Client: The target is an AraC-type arabinose-binding/dimerisation domain-containing protein from Rhizobium.

Target sequence: MFGPMREYLRIPIRVEVVRADEIISASGERWDSVPHWAVECYGHGQMVVAETGVTLFNGSEALRAQPGDFVVRDHKGAFSVYDQTAFDQSFMPAHSAEVYKLHAA

Starting minibinder: SLADVVFDILVAPVKAAVAAMPPGWGPELDDEVERQVYRAFLKEMKRQGLVADADDPDERIEEIFRERRIEVQGMIRHFRNLANQ

Modelled complex:
Amino acid sequence: MFGPMREYLRIPIRVEVVRADEIISASGERWDSVPHWAVECYGHGQMVVAETGVTLFNGSEALRAQPGDFVVRDHKGAFSVYDQTAFDQSFMPAHSAEVYKLHAA
Amino acid sequence: SLADVVFDILVAPVKAAVAAMPPGWGPELDDEVERQVYRAFLKEMKRQGLVADADDPDERIEEIFRERRIEVQGMIRHFRNLANQ
Repeated sequence: MFGPMREYLRIPIRVEVVRADEIISASGERWDSVPHWAVECYGHGQMVVAETGVTLFNGSEALRAQPGDFVVRDHKGAFSVYDQTAFDQSFMPAHSAEVYKLHAA
Repeated sequence: SLADVVFDILVAPVKAAVAAMPPGWGPELDDEVERQVYRAFLKEMKRQGLVADADDPDERIEEIFRERRIEVQGMIRHFRNLANQ
């Protein structure tokens, strides 16, 4: 139990993530290399892919992800975009195996 | 970045141009919508001073817009579909 009994942590919520680079690379020939939800979004016009970046839509809201950015899809299906620094500050891998591999170096 | 500024400038004109079209309009009007977007984009780029007066600003602005045509066309399709729901 941490500190006083009045302190609690929020339960973390899982999100799905893909890099804009992977989407851009896949749009030529290799859609099997990205998550199925990204393929569906592209096919339904919720995602527009160009060499300069990825455009995403949350209804009437449009977002831009450039190469190097991370596209995050929350549990409600809404998109958000993070650069590398913001992503590292906001998210962690869901599985401890990836953290363990980093510590073994 | 310039790419982020250009993107922000394009979104509102696309929404406005799509909203100006007749209800139930189809892709046969996409070129007209794109032309309206370009005119609004040109005006806003000049207003913000993003192209130097001493150069040929229309030629440079045309190039910047042309580099974004895939995104603009995608936005037109998206907002048309949203409006036609």

Consultant: All the structures and binding effects discussed here are predicted by computation, and none is measured in a laboratory.

Client: With the starting binder as the template, what does His78Asn in helix 3 do?

Consultant: Predicted binding is greatly reduced. The binder's His78 rests against the target's Phe57 and hydrogen-bonds to the backbone of target Gly59, whereas the mutant has no reliable placement. Asparagine can form hydrogen bonds, but it is shorter and has no ring, so it probably cannot do both jobs.

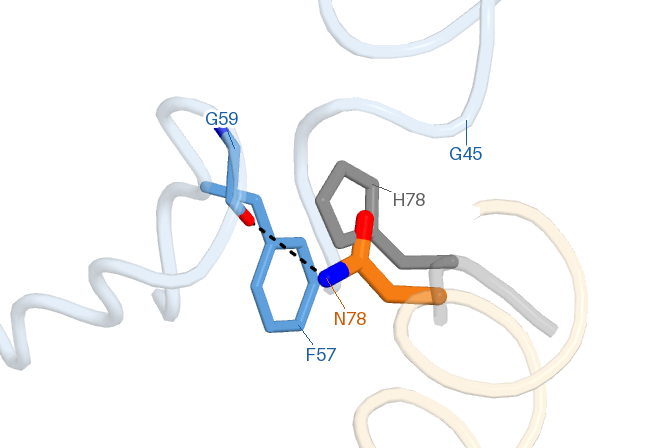
His78Asn is shown with the old side chain in gray, the new one in orange, and target Gly45, Phe57 and Gly59 in blue. In every panel, a dashed line is a polar contact in that particular model; the text follows the consensus of the predictions, so the two can differ.

Client: What about Phe7Trp in helix 1, with Glu71His and Met75Leu in helix 3?

Consultant: The calculation strongly disfavors this mutant. In the template, Phe7 lies against target Thr55, Ala62, Leu63 and Arg64, Glu71 hydrogen-bonds to target Thr52, and Met75 touches target Phe57. With all three reshaped, the binding mode is uncertain, and no single swap can be blamed.

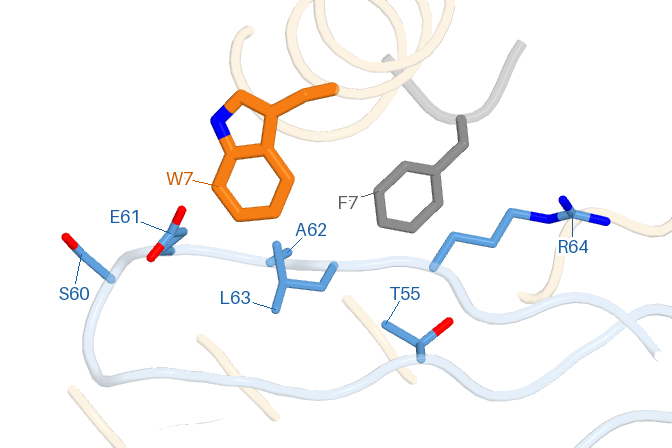
Phe7Trp is overlaid on the template's pose beside target Thr55, Ala62, Leu63 and Arg64.

Client: And Asp4Asn in helix 1, with His78Tyr and Phe79Gln in helix 3?

Consultant: Predicted binding is sharply reduced, and no convincing complex emerges. The binder gives up the charge that pairs Asp4 with target Arg64, and the Phe79 ring that covers target Phe57 and Ser60. It also gets a larger ring in place of His78. Any of these could contribute.

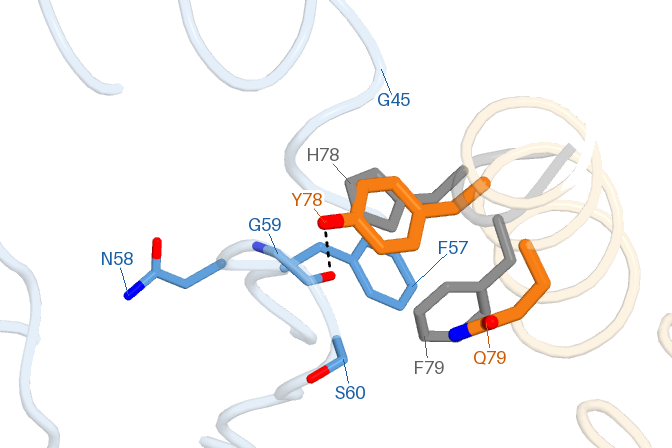
His78Tyr and Phe79Gln appear with target Phe57, Gly59 and Ser60.

Client: Suppose Asp4Asn comes with Ala3Tyr and His78Val instead.

Consultant: That is heavily disfavored too, with no trustworthy pose. In helix 1, Ala3 only grazes target Arg64, so tyrosine adds bulk beside the lost salt bridge. Valine's side chain cannot make the hydrogen bond from His78 to target Gly59. This fits a need for histidine, though the swaps are not separated.

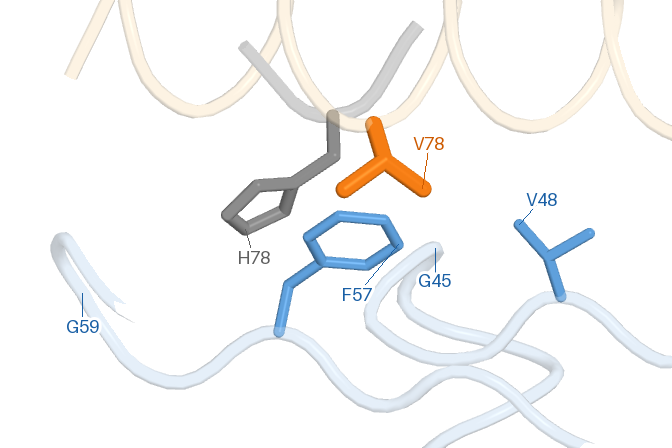
His78Val is drawn near target Gly45, Val48, Phe57 and Gly59.

Client: How does Phe7Trp fare alone?

Consultant: It reduces predicted binding. The binder's phenylalanine sits on the target strands bearing Thr55 and Ala62 through Arg64, while the tryptophan mutant cannot be placed with confidence. Both are aromatic, so I infer that the size and shape of the ring matter here.

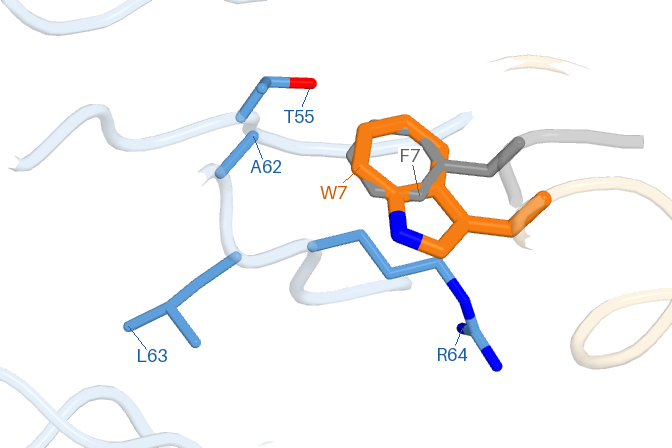
Phe7Trp is shown beside target Thr55, Ala62, Leu63 and Arg64.

Client: What happens with Met75Ile in helix 3?

Consultant: The calculation disfavors it by a wide margin. Binder Met75 leans on target Phe57, and the mutant's contacts cannot be assigned reliably. Isoleucine is also hydrophobic, but it branches near the backbone and may lack the flexible reach that lets methionine settle against an aromatic ring.

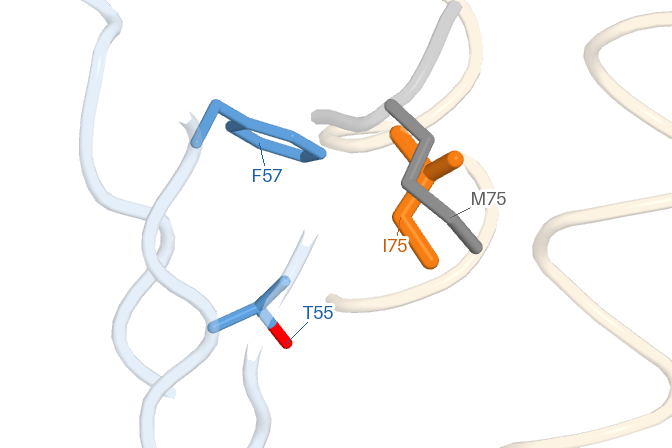
Met75Ile appears with target Thr55 and Phe57.

Client: And next door, Gly74Met?

Consultant: Predicted binding is greatly reduced. Binder Gly74 just brushes target Val48 and Phe57, and with methionine there is no dependable pose. Having no side chain probably lets helix 3 approach the target closely, so a light contact need not mean spare room.

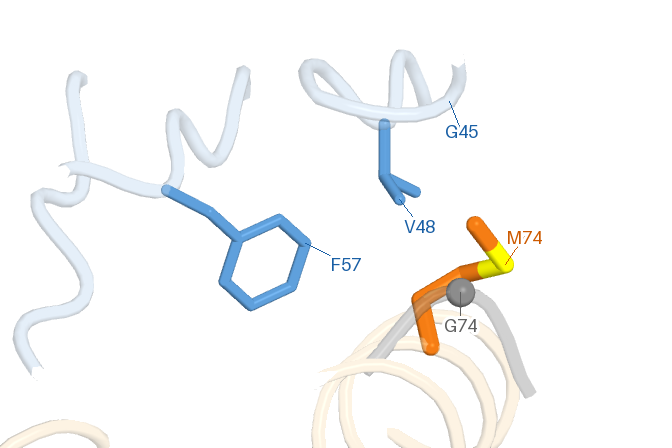
Gly74Met is drawn with target Gly45, Val48 and Phe57.

Client: What about Phe7Leu, Glu71Leu and Leu82Phe together?

Consultant: This mutant is strongly disfavored, and its placement is unresolved. It removes the binder's Phe7 ring and the Glu71 hydrogen bond to target Thr52, while enlarging Leu82, which meets target Ser60 from late in helix 3. The separate costs are unknown.

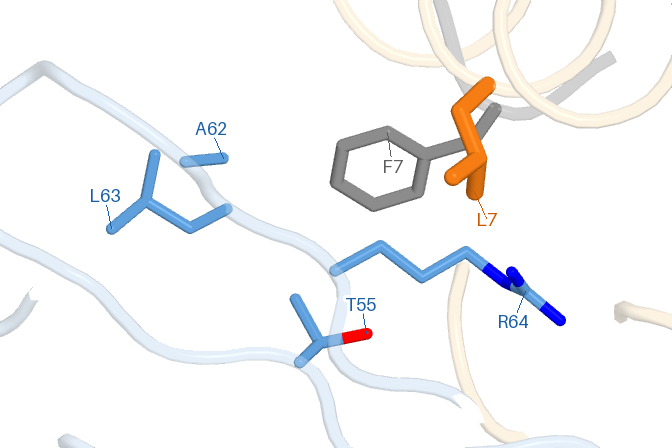
Phe7Leu is superimposed on the template's pose near target Thr55, Ala62, Leu63 and Arg64.

Client: What does Phe79Tyr do in helix 3?

Consultant: Predicted binding is improved, and this mutant becomes the template. The ring still lies against target Phe57 and Ser60, and tyrosine adds a hydrogen bond to the Ser60 backbone. That plausibly explains the gain, since a loop can leave backbone groups available to a hydroxyl.

Other contacts shift too. Target Arg64 trades its salt bridge with binder Asp4 for one with Glu71, and now has the like charge of binder Arg68 nearby. Binder Val11 loses contact with target Ala62.

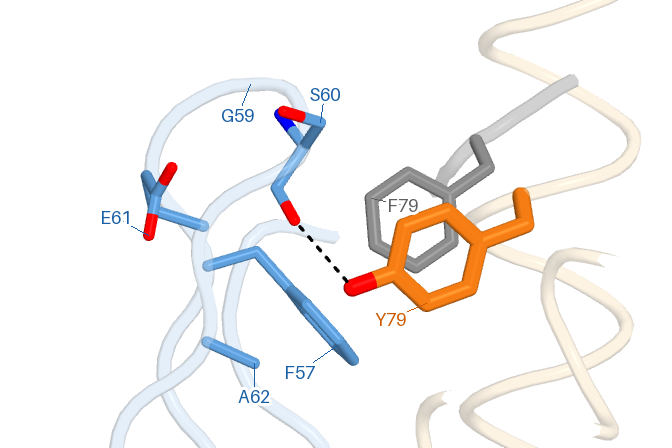
Phe79Tyr is shown with target Phe57 and the stretch from Gly59 to Ala62.

Client: How about Ala3Ser, Leu42Lys and Asn81Arg, one in each helix?

Consultant: The calculation favors them, so all three join Tyr79 in the template. Where Ala3 only skimmed target Arg64 and Gln66, Ser3 hydrogen-bonds to Arg64. Binder position 81 goes from no steady contact to lightly touching target His44 and Gly45, and position 42 has no steady contact either way.

Elsewhere in the binder, Val11 regains target Ala62, and Lys15 adds a hydrogen bond to target Ser60. Glu71 meets target Ala50 but loses its bond to Thr52, and Leu82 leaves target Gly59. The serine bond is a tempting explanation, but no mutant isolates it.

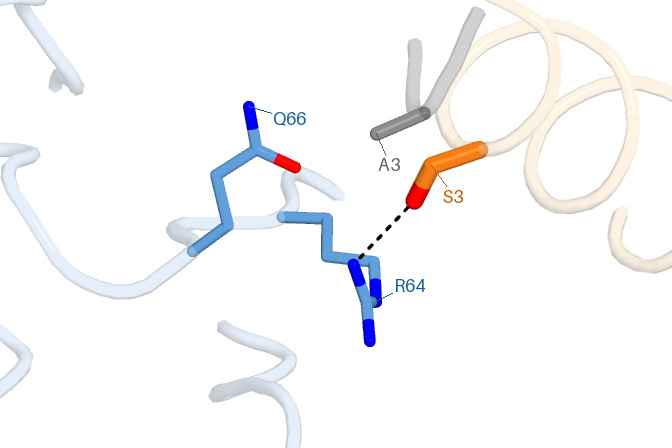
Ala3Ser appears beside target Arg64 and Gln66.

Client: What is the effect of Phe65Tyr in helix 3?

Consultant: Predicted binding is reduced, although neither ring steadily touches the target. The binder gains hydrogen bonds from Ser3 to target Gln66, and from Glu71 and the Glu67 backbone to target Thr52. It loses Val11's contact with target Ala62 and a Lys15 bond to target Ser60. The effect seems indirect, and these contacts do not settle its cause.

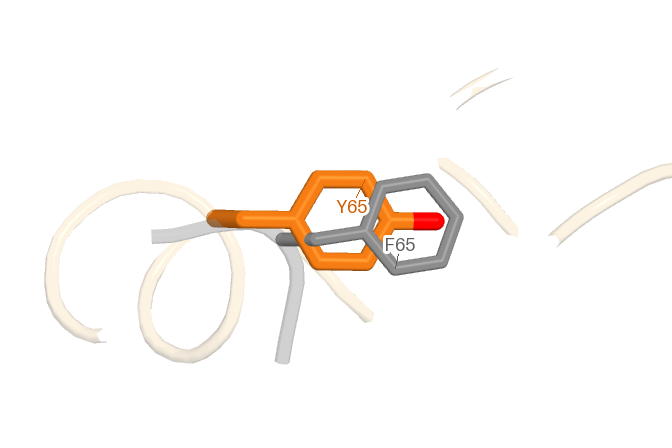
Phe65Tyr is shown with no target residue close enough to draw.

Client: And Ala20Glu in helix 1?

Consultant: Predicted binding is essentially unchanged, and the template keeps alanine. Neither residue has a lasting target contact, which is probably why the added charge matters little.

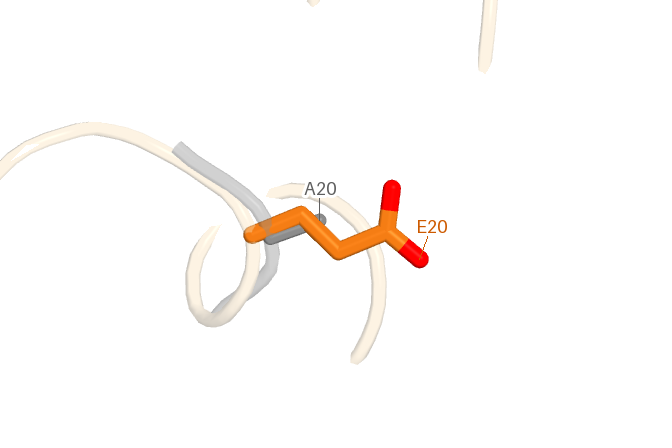
Ala20Glu is drawn with no target residue in range.

Client: What about Phe7Glu, Arg68Lys and Gly74Met?

Consultant: They are heavily disfavored by the calculation, leaving no credible pose. Glutamate replaces the binder ring that covers the target strands, and lysine retains the positive charge that sat near target Arg64. Gly74Met was already very costly alone in the starting binder, so this says little about the other two.

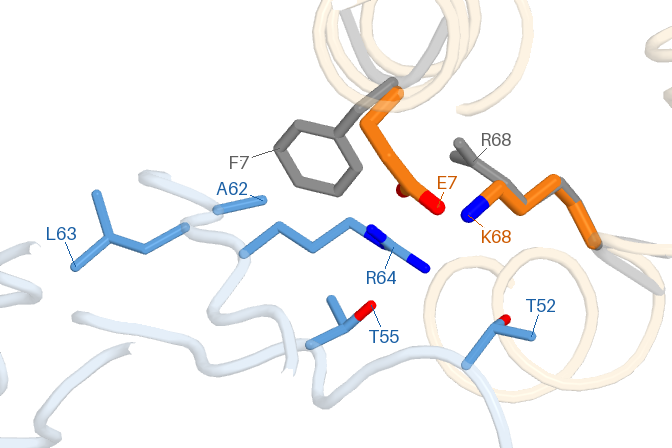
Phe7Glu and Arg68Lys are overlaid on the template's pose near target Thr52, Thr55, Ala62, Leu63 and Arg64.

Client: How does Ser3Thr in helix 1 compare with the template?

Consultant: Its predicted binding is greatly reduced. Ser3's hydrogen bond to target Arg64 gives way to glancing contact with Arg64 and Gln66. Binder Val11 loses target Ala62, and Lys15 exchanges a hydrogen bond to target Ser60 for simple packing. New contacts from binder Arg81 and Leu82 to target Gly45 and Gly59, respectively, do not compensate. Threonine keeps a hydroxyl, but its extra methyl may turn that group away from its partner.

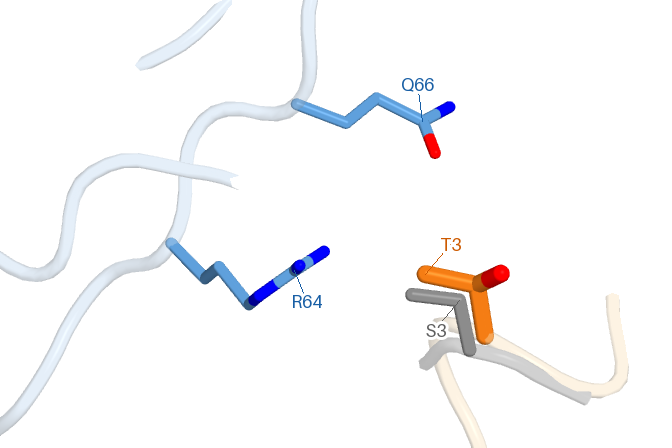
Ser3Thr is shown with target Arg64 and Gln66.

Client: And Phe7Tyr with Gly74Glu and Met75Ile?

Consultant: The calculation strongly disfavors the set and finds no reliable arrangement. The binder gains a hydroxyl on its Phe7 ring, puts a charge where Gly74 faced hydrophobic target Val48 and Phe57, and repeats the costly Met75Ile. Tyrosine at position 7 cannot be judged separately.

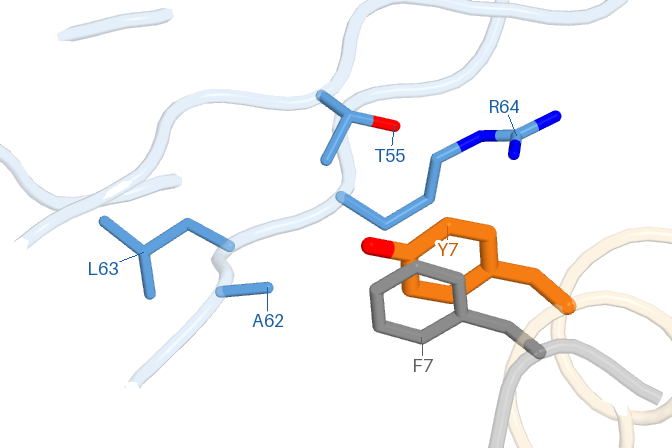
Phe7Tyr appears against target Thr55, Ala62, Leu63 and Arg64.

Client: What does Asp56Asn do in a binder loop?

Consultant: It sharply reduces predicted binding, though neither residue has a steady target contact. Binder Glu71 moves its hydrogen bond from target Thr55 to Thr52, and Leu82 gains target Gly59. Val11's contact with target Ala62 and a Lys15 bond to target Ser60 disappear. Aspartate might support the binder's fold, but the contacts do not explain so large a drop.

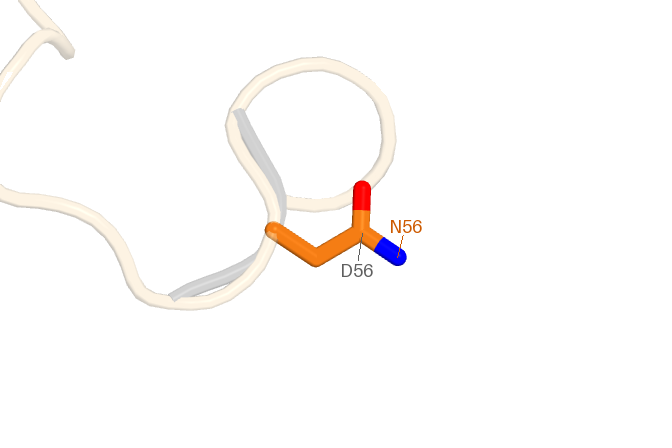
Asp56Asn is shown with the old binder laid onto the new pose and no target residue near enough to draw.

Client: Which design comes out best overall?

Consultant: The template carrying Ala3Ser, Leu42Lys, Phe79Tyr and Asn81Arg. Its predicted binding is greatly improved over the start, and its interface is modelled with confidence.

Final sequence: SLSDVVFDILVAPVKAAVAAMPPGWGPELDDEVERQVYRAFKKEMKRQGLVADADDPDERIEEIFRERRIEVQGMIRHYRRLANQ

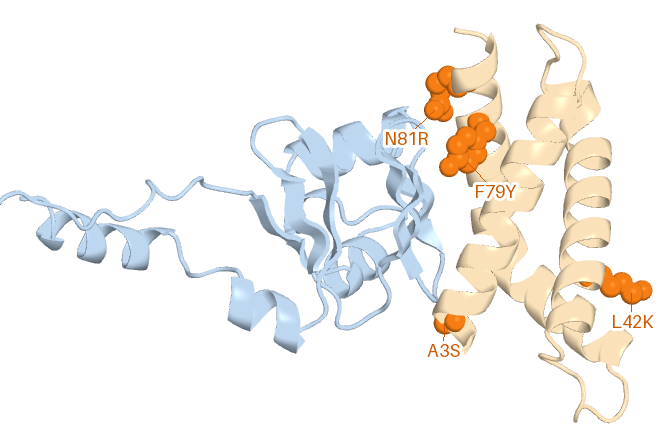
The whole final complex has the target in pale blue, the binder in pale orange, and the side chains that differ from the start as orange spheres.

Client: So what does this target want from a binder?

Consultant: The predictions favor a close fit of helix 3 around target Phe57 and the Gly59–Ser60 loop. That means tiny Gly74, flexible Met75, and rings that both pack and hydrogen-bond to the target backbone at His78 and Tyr79. In the model, Leu82 also touches target Ser60, Ile70 meets target Ala50, and acidic Glu71 engages target Thr55 and Arg64.

On helix 1, they favor phenylalanine at position 7 against the target strands, and serine over threonine at position 3 beside target Arg64. Val11 on target Ala62 and Lys15 bonded to target Ser60 accompany the best design, though neither is swapped directly.

They disfavor bulk at binder position 74, isoleucine at 75, asparagine at 78 and a larger ring at 7. Even mild swaps away from the interface, at Asp56 and Phe65, carry a predicted cost. The clearest predicted gain comes from keeping a well-placed ring and giving it a hydrogen bond to the target's backbone.